Client: The target is a DUF3887 domain-containing protein: MKKLLLPFLLFSSMATFAQSEPQRIIDEFFYRYKYKTPDEAVDYLFGTNKYMAKSTEQVENVKYKLNSAITLMGKYYGYDPLRKKTAGENLVIYTFLVRYDRQPIRFNFTFYKANDQWVIFHYSFDDSIAEELKEATKITSLKDNLDR

The starting minibinder is: DDWEDDELTLEDLEEIERWLENYLKKLEEELKKTKDEEEKEKIRAMMEYARSILALVRAEIEKIERRKQ

Predicted structure:
Amino acid sequence: MKKLLLPFLLFSSMATFAQSEPQRIIDEFFYRYKYKTPDEAVDYLFGTNKYMAKSTEQVENVKYKLNSAITLMGKYYGYDPLRKKTAGENLVIYTFLVRYDRQPIRFNFTFYKANDQWVIFHYSFDDSIAEELKEATKITSLKDNLDR
Amino acid sequence: DDWEDDELTLEDLEEIERWLENYLKKLEEELKKTKDEEEKEKIRAMMEYARSILALVRAEIEKIERRKQ
Repeated sequence: MKKLLLPFLLFSSMATFAQSEPQRIIDEFFYRYKYKTPDEAVDYLFGTNKYMAKSTEQVENVKYKLNSAITLMGKYYGYDPLRKKTAGENLVIYTFLVRYDRQPIRFNFTFYKANDQWVIFHYSFDDSIAEELKEATKITSLKDNLDR
Repeated sequence: DDWEDDELTLEDLEEIERWLENYLKKLEEELKKTKDEEEKEKIRAMMEYARSILALVRAEIEKIERRKQ
């Protein structure tokens, strides 16, 4: 029996508006994150931009954080769009709520468009959450922000 | 199904700015260690790419700061 490709079916429903290259890259990242390894997902993401080939320390830091998230927050279940933020016509951040057993984490994907193609150059998630999980595993940062 | 255009915040832009500045520092250190001329040219191209985005980011920060005056 084939694996369920429900994340890809969600892509299909979102294609009712023009599919964007950022969305395609993000969807492939999450496919690899779920069905392969966090390391492979990160390598895919940054491997599309030759001008970022020397960001190896940042790449390893992201890999560390994503592997730690699974260990500390539990099973990864999926991702939901939250926000698209732009600066002019050449810079955009796509933000996603990423669901884990114990709490969600916000993922941010930053793209630059030199002419007509969006290429990723930066990825982040809430660094304070990752740092707090490292220092005090009993603390849930989302619980402390219930008013928000 | 209208998408509200959200703008990058000052906090978002400043985070990206700091990241780009750090990346440029690392590229400069890598350039100093590199002996192969072809590899040096690749590193210089990466630095120009990062500088271009940094200039864009700084221009957007300046726009936001002017709107606050």

Consultant: All the structures and binding effects we discuss are computed predictions, not laboratory measurements.

Client: What happens with valine in place of the binder's Tyr49?

Consultant: Predicted binding is greatly reduced. Tyr49, on the second helix, hydrogen-bonds to target Asn49 and rests against target Tyr51, Met52 and Tyr112. With valine, the binder cannot be placed reliably. Such a short side chain probably cannot span this largely aromatic patch.

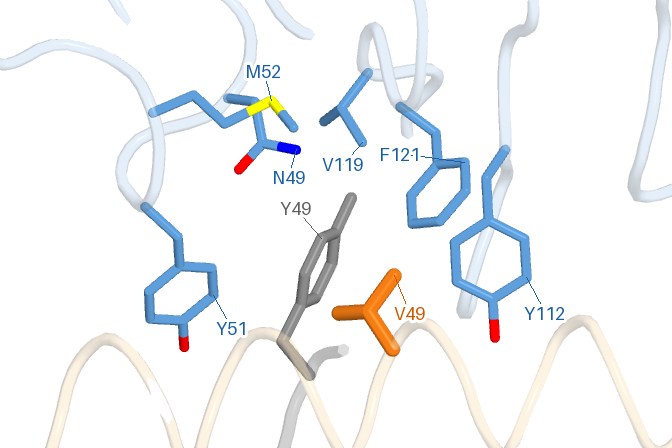
Valine (orange) in place of Tyr49 (gray), with target residues including Asn49, Tyr51 and Tyr112 in blue. These views use one predicted model apiece and draw its polar contacts as dashes; a bond that most other predictions lack is treated as absent in the text.

Client: And glutamine in place of Asp6, methionine in place of Tyr23 and leucine in place of Tyr49?

Consultant: That variant scores far below the parent, our best design so far, and its position is uncertain. It removes the groups behind Asp6's salt bridge to target Arg83 and Tyr23's hydrogen bond to the target Tyr51 backbone, along with the ring at 49. Any of these losses could matter.

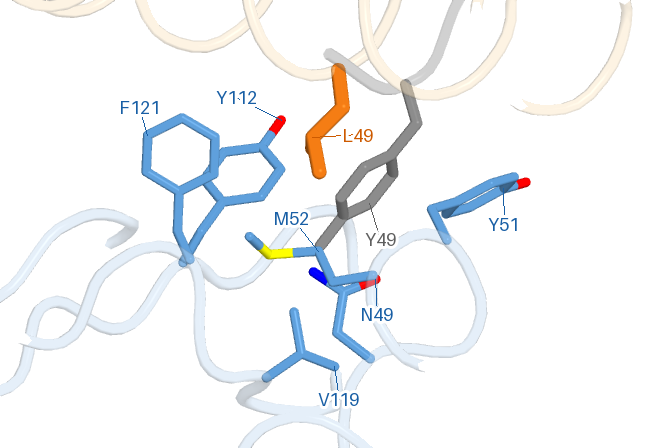
Leucine in place of Tyr49, with target Tyr51, Met52 and Tyr112.

Client: What about glutamate in place of Leu13?

Consultant: It is predicted to be strongly deleterious, leaving no dependable binding arrangement. Leu13, on the first helix, only grazes target Leu91, so its contacts don't explain this. It may instead support the binder's own hydrophobic core, where a charge would be costly.

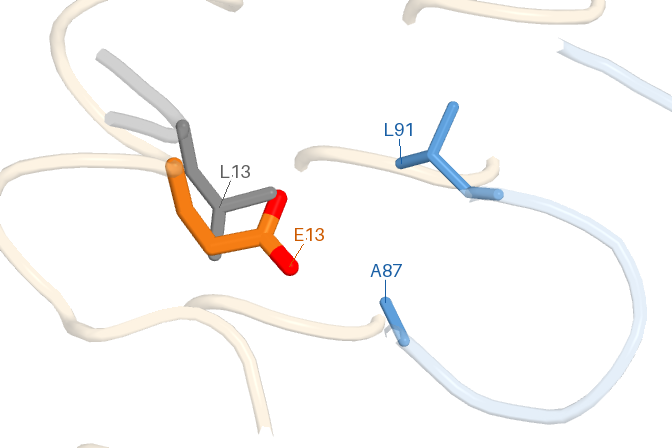
Glutamate in place of Leu13, with target Ala87 and Leu91.

Client: Isoleucine in place of Leu8?

Consultant: Predicted binding is improved, and this becomes the parent. Either residue in this loop lies against target Lys85, Thr86, Ala87, Leu91 and Ile93, with a backbone hydrogen bond to Thr86. The unchanged contacts don't explain the gain, though a beta-branched side chain may favor an extended backbone beside the target strand.

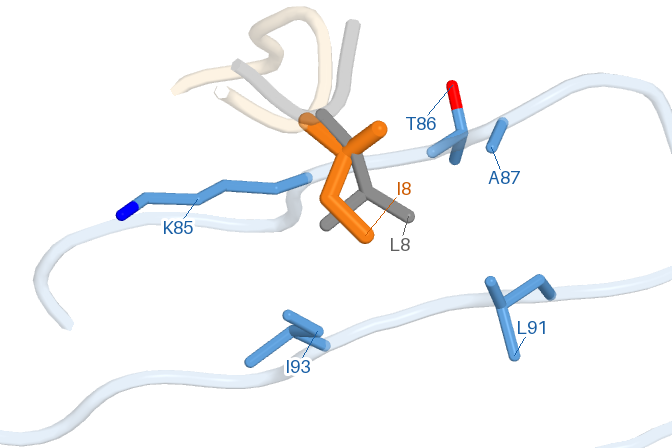
Isoleucine in place of Leu8, with target Thr86, Leu91 and Ile93.

Client: How does glutamate in place of Tyr49 fare?

Consultant: The modelled interaction gets much weaker. Of the tyrosine's partners, glutamate keeps only target Tyr51, and binder Tyr23 and Leu27 lose target Lys54, although some contacts form elsewhere. A carboxylate seems poorly suited to this mostly nonpolar surface.

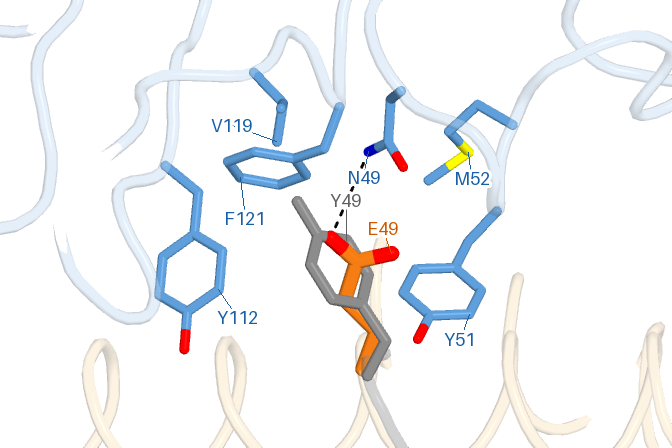
Glutamate in place of Tyr49, with target Asn49, Tyr51 and Tyr112.

Client: Asparagine in place of Asp2?

Consultant: It is predicted to be neutral, so the parent stays. Asp2, in the opening loop, has no consistent partner here, and asparagine merely brushes target Pro81. This charge appears to contribute little.

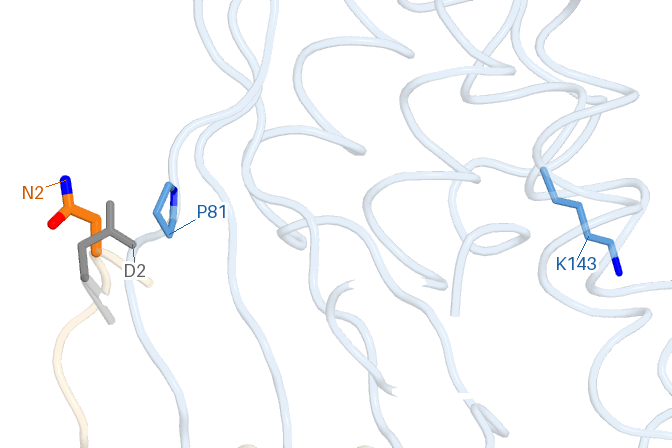
Asparagine in place of Asp2, with target Pro81 and Lys143.

Client: What about phenylalanine in place of Tyr49?

Consultant: This variant scores above the parent and replaces it. The hydrogen bond to target Asn49 goes, but the ring keeps target Tyr51, Met52 and Tyr112 and adds Val119 and Phe121. Binder Ala45 also meets target Tyr51. That suggests the site values the aromatic ring and can do without the hydroxyl.

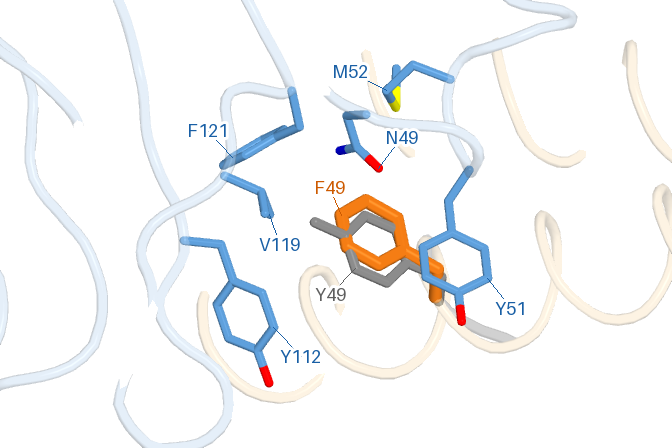
Phenylalanine in place of Tyr49, with target Tyr51, Tyr112, Val119 and Phe121.

Client: Valine in place of Ala45, leucine in place of Phe49 and asparagine in place of Glu60?

Consultant: Together they are far inferior by the score. Val45 still touches target Tyr51, but Leu49 loses target Met52, Val119 and Phe121, and Asn60 hardly reaches target Ala87. The missing ring is a plausible cause, given the other variants at 49, but it isn't isolated here.

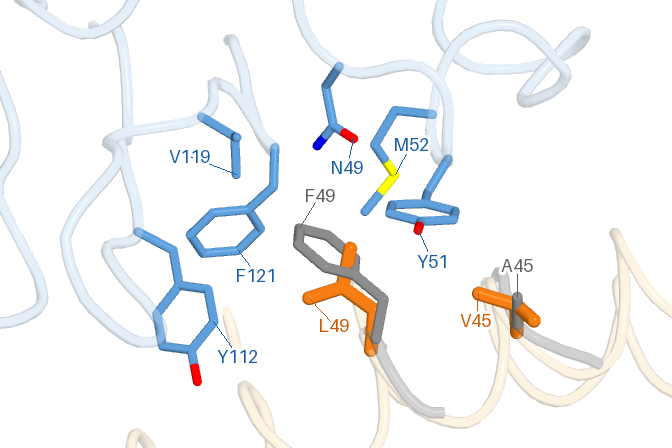
Leucine in place of Phe49 and valine in place of Ala45, with target Tyr51, Met52 and Tyr112.

Client: And phenylalanine in place of Ile53?

Consultant: Predicted binding is sharply reduced. Ile53, a helical turn from Phe49, sits against target Tyr112 and Phe121. The new ring keeps both and adds target Leu91, while binder Leu56 loses Tyr112. Despite the added contact, the bulk may disturb an already snug fit.

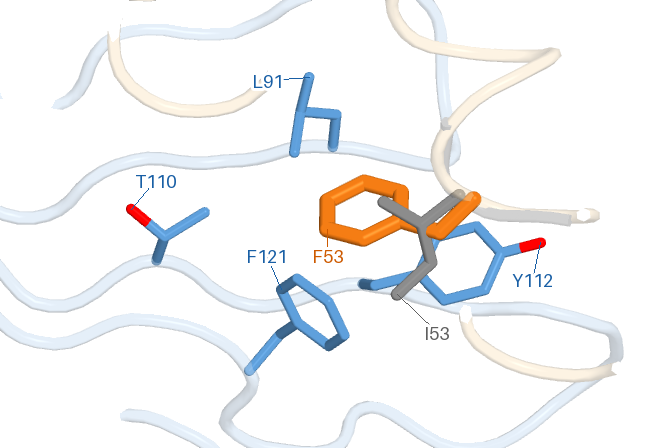
Phenylalanine in place of Ile53, with target Leu91, Tyr112 and Phe121.

Client: Glutamine in place of Met46?

Consultant: It scores about level with the parent and isn't kept. On the second helix, glutamine retains target Tyr51 and Ala53 but loses Lys54, while the first helix both gains and loses contacts. A polar side chain of similar length seems tolerable.

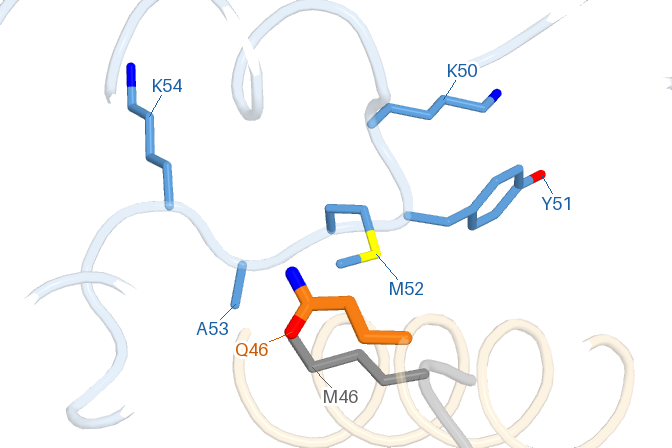
Glutamine in place of Met46, with target Tyr51, Ala53 and Lys54.

Client: What does phenylalanine in place of Trp3 do?

Consultant: The modelled interaction gets stronger, and the substitution is carried forward. This loop residue keeps target Pro81, Arg83, Lys84, Tyr94 and Phe96, giving up Leu82, while binder Ile8 gains target Val92. The smaller ring may settle more comfortably on the target's sheet.

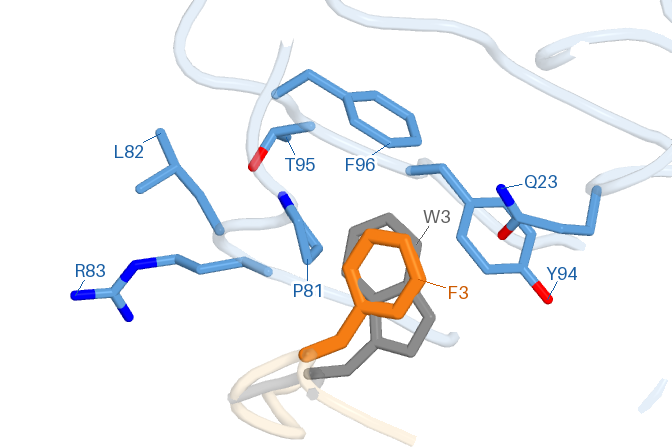
Phenylalanine in place of Trp3, with target Pro81, Arg83, Tyr94 and Phe96.

Client: Lysine in place of Asp2, tyrosine in place of Glu7 and arginine in place of Leu13?

Consultant: The combination is predicted to be highly deleterious, with no trustworthy placement. In the parent, Asp2 now touches target Pro81, while Glu7 and Leu13 only skim the target. A charge at 13 may again upset the fold, but the effects can't be separated here.

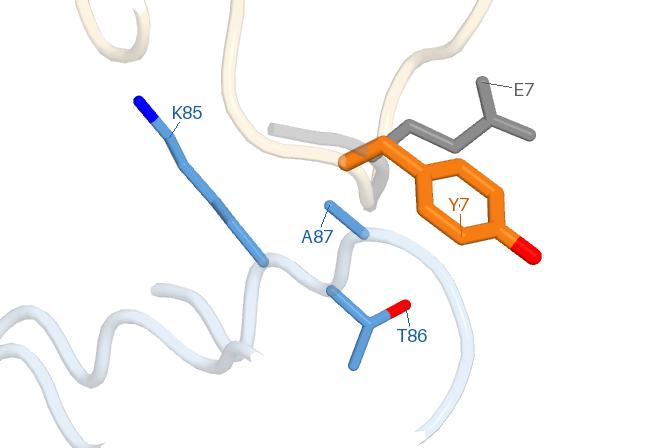
Tyrosine in place of Glu7, overlaid on the parent's pose, with target Lys85, Thr86 and Ala87.

Client: Aspartate in place of Glu15?

Consultant: Predicted binding is essentially unchanged, and Glu15 stays. From the first helix it just reaches target His122 and Ser124, and the shorter aspartate still grazes His122. There seems to be little to lose.

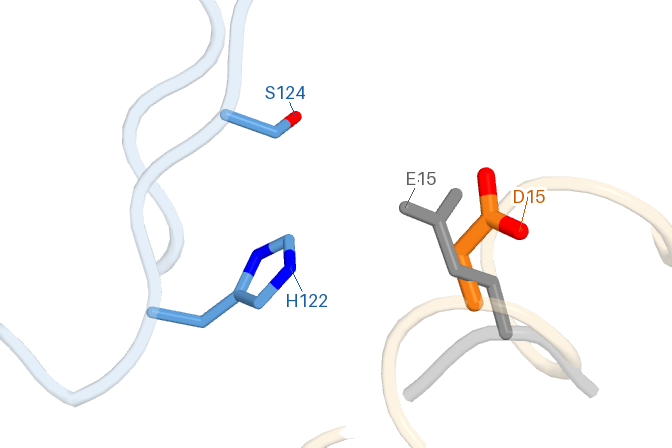
Aspartate in place of Glu15, with target His122 and Ser124.

Client: How about proline in place of Leu13?

Consultant: It scores far below the parent, and the complex is poorly defined. The faint contact with target Leu91 hardly accounts for that. Proline lacks the backbone hydrogen-bond donor a helix uses, so this too fits a structural role for Leu13.

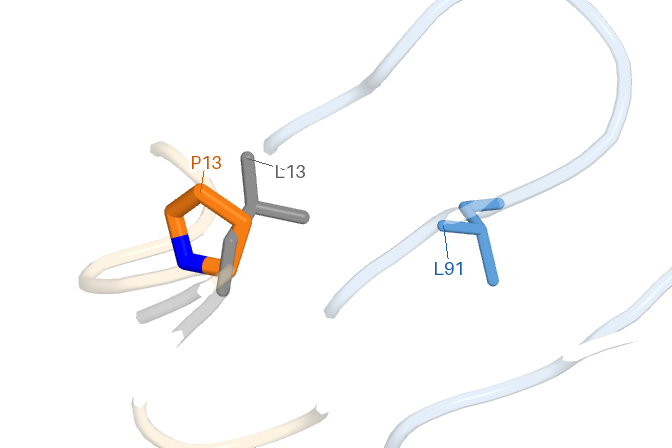
Proline in place of Leu13, overlaid on the parent's pose, with target Leu91.

Client: Leucine in place of Ile16, glutamate in place of Lys26 and valine in place of Ile53?

Consultant: This set is predicted to be beneficial and becomes the parent. On the first helix, Leu16 keeps target Phe121 and adds Thr110 and His122. Glu26 trades a salt bridge with target Glu57 for hydrogen bonds to the backbone of Glu57 and Gln58, despite the nearby like charge. Val53 keeps target Tyr112 and Phe121, and binder Trp19 gains target Phe46 and Val62. The first helix may be better seated, but no single substitution can take the credit.

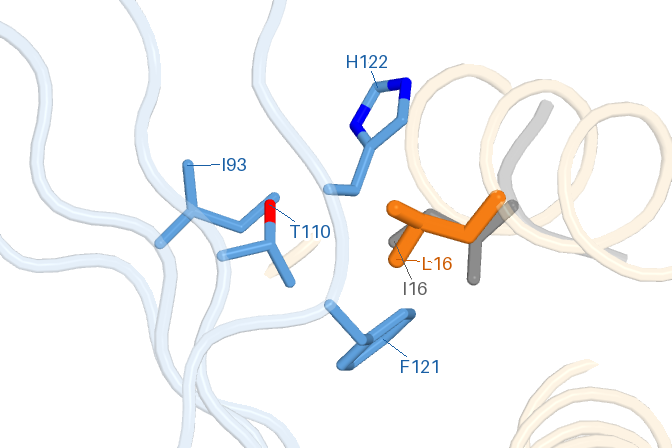
Leucine in place of Ile16, with target Thr110, Phe121 and His122.

Client: Leucine in place of Asp6, leucine in place of Trp19 and glutamine in place of Ile43?

Consultant: The modelled interaction gets far weaker. Trp19 nestles among target Phe46, Met52, Gln58, Val59, Val62 and His122 and hydrogen-bonds to the Phe121 backbone, whereas leucine keeps only His122. Leu6 preserves the strand pairing but loses the salt bridge to target Arg83. Neither residue at 43 has a lasting contact. I suspect the lost tryptophan most, though no variant changes it alone.

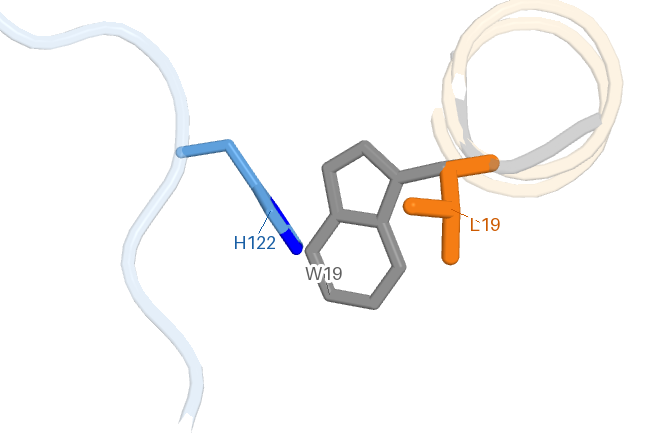
Leucine in place of Trp19, with the parent overlaid on the variant's pose beside target His122.

Client: Glutamate in place of Asp1?

Consultant: The variant is comparable by the score and isn't adopted. The binder's first residue swaps a glancing contact with target Lys84 for equally light ones with Gln23 and Pro81, as might be expected of a loose chain end.

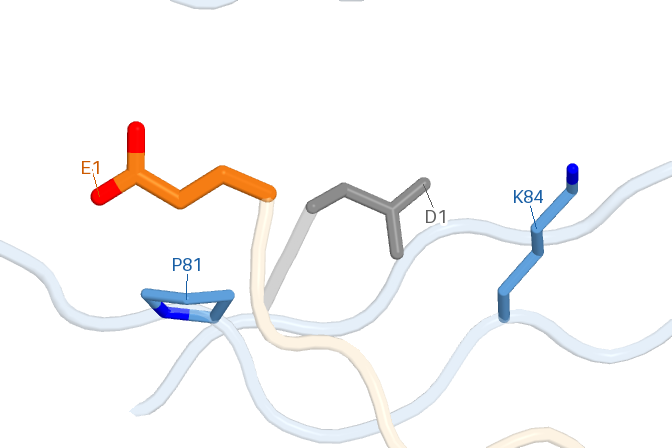
Glutamate in place of Asp1, with target Pro81 and Lys84.

Client: And tyrosine in place of Glu7 by itself?

Consultant: That is predicted to be neutral, so the parent stands. Either side chain on this strand only skims target Lys85 and Thr86. The earlier drop involving Tyr7 therefore more likely reflects Arg13, Lys2 or the combination.

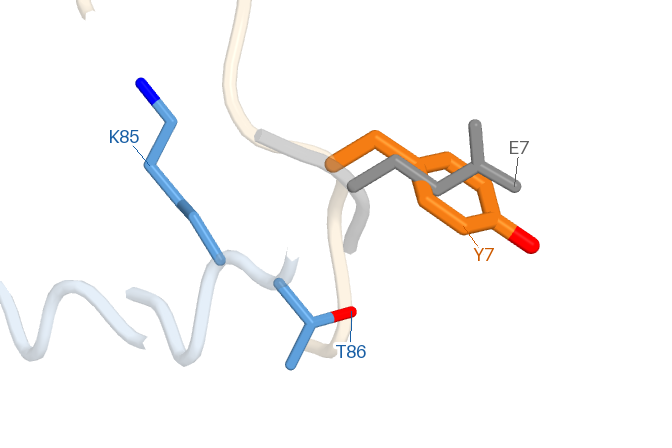
Tyrosine in place of Glu7, with target Lys85 and Thr86.

Client: Which design is best overall?

Consultant: The one carrying Phe3, Ile8, Leu16, Glu26, Phe49 and Val53. It scores far above the start, and its interface is confidently predicted: DDFEDDEITLEDLEELERWLENYLKELEEELKKTKDEEEKEKIRAMMEFARSVLALVRAEIEKIERRKQ

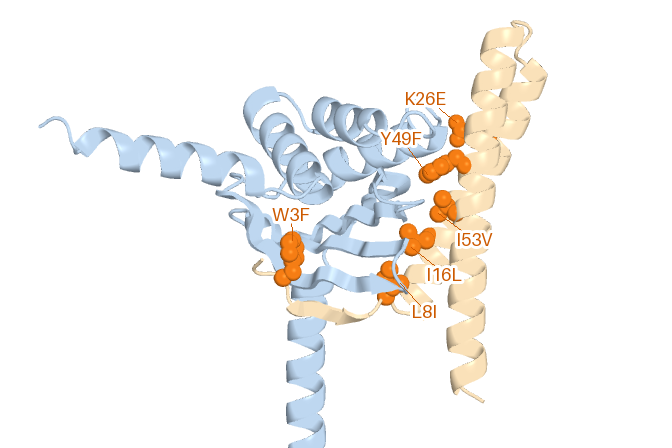
The final complex, with the target pale blue, the binder pale orange and side chains that differ from the start as orange spheres.

Client: So what does this target want from a binder?

Consultant: The predictions favor a short strand paired with the target's backbone from Leu82 to Thr86, with binder Asp6 bridging to target Arg83. Flanking it, they prefer phenylalanine at 3 and isoleucine at 8.

On the helices, they favor phenylalanine at 49 against target Tyr51, Met52, Tyr112, Val119 and Phe121, with aliphatic side chains at 16 and 53 around Phe121. Binder Trp19, Tyr23 and Glu26 add packing and hydrogen bonds to the target's backbone, though their evidence, like that for Asp6, Leu16 and Val53, comes only from combined substitutions.

Binder positions 1, 2, 7, 15 and 46 tolerate the single substitutions tried. The predictions argue against small or charged residues at 49, a bulky ring at 53 and probably a smaller residue at 19. They also disfavor charge or proline at 13, even though that position scarcely meets the target.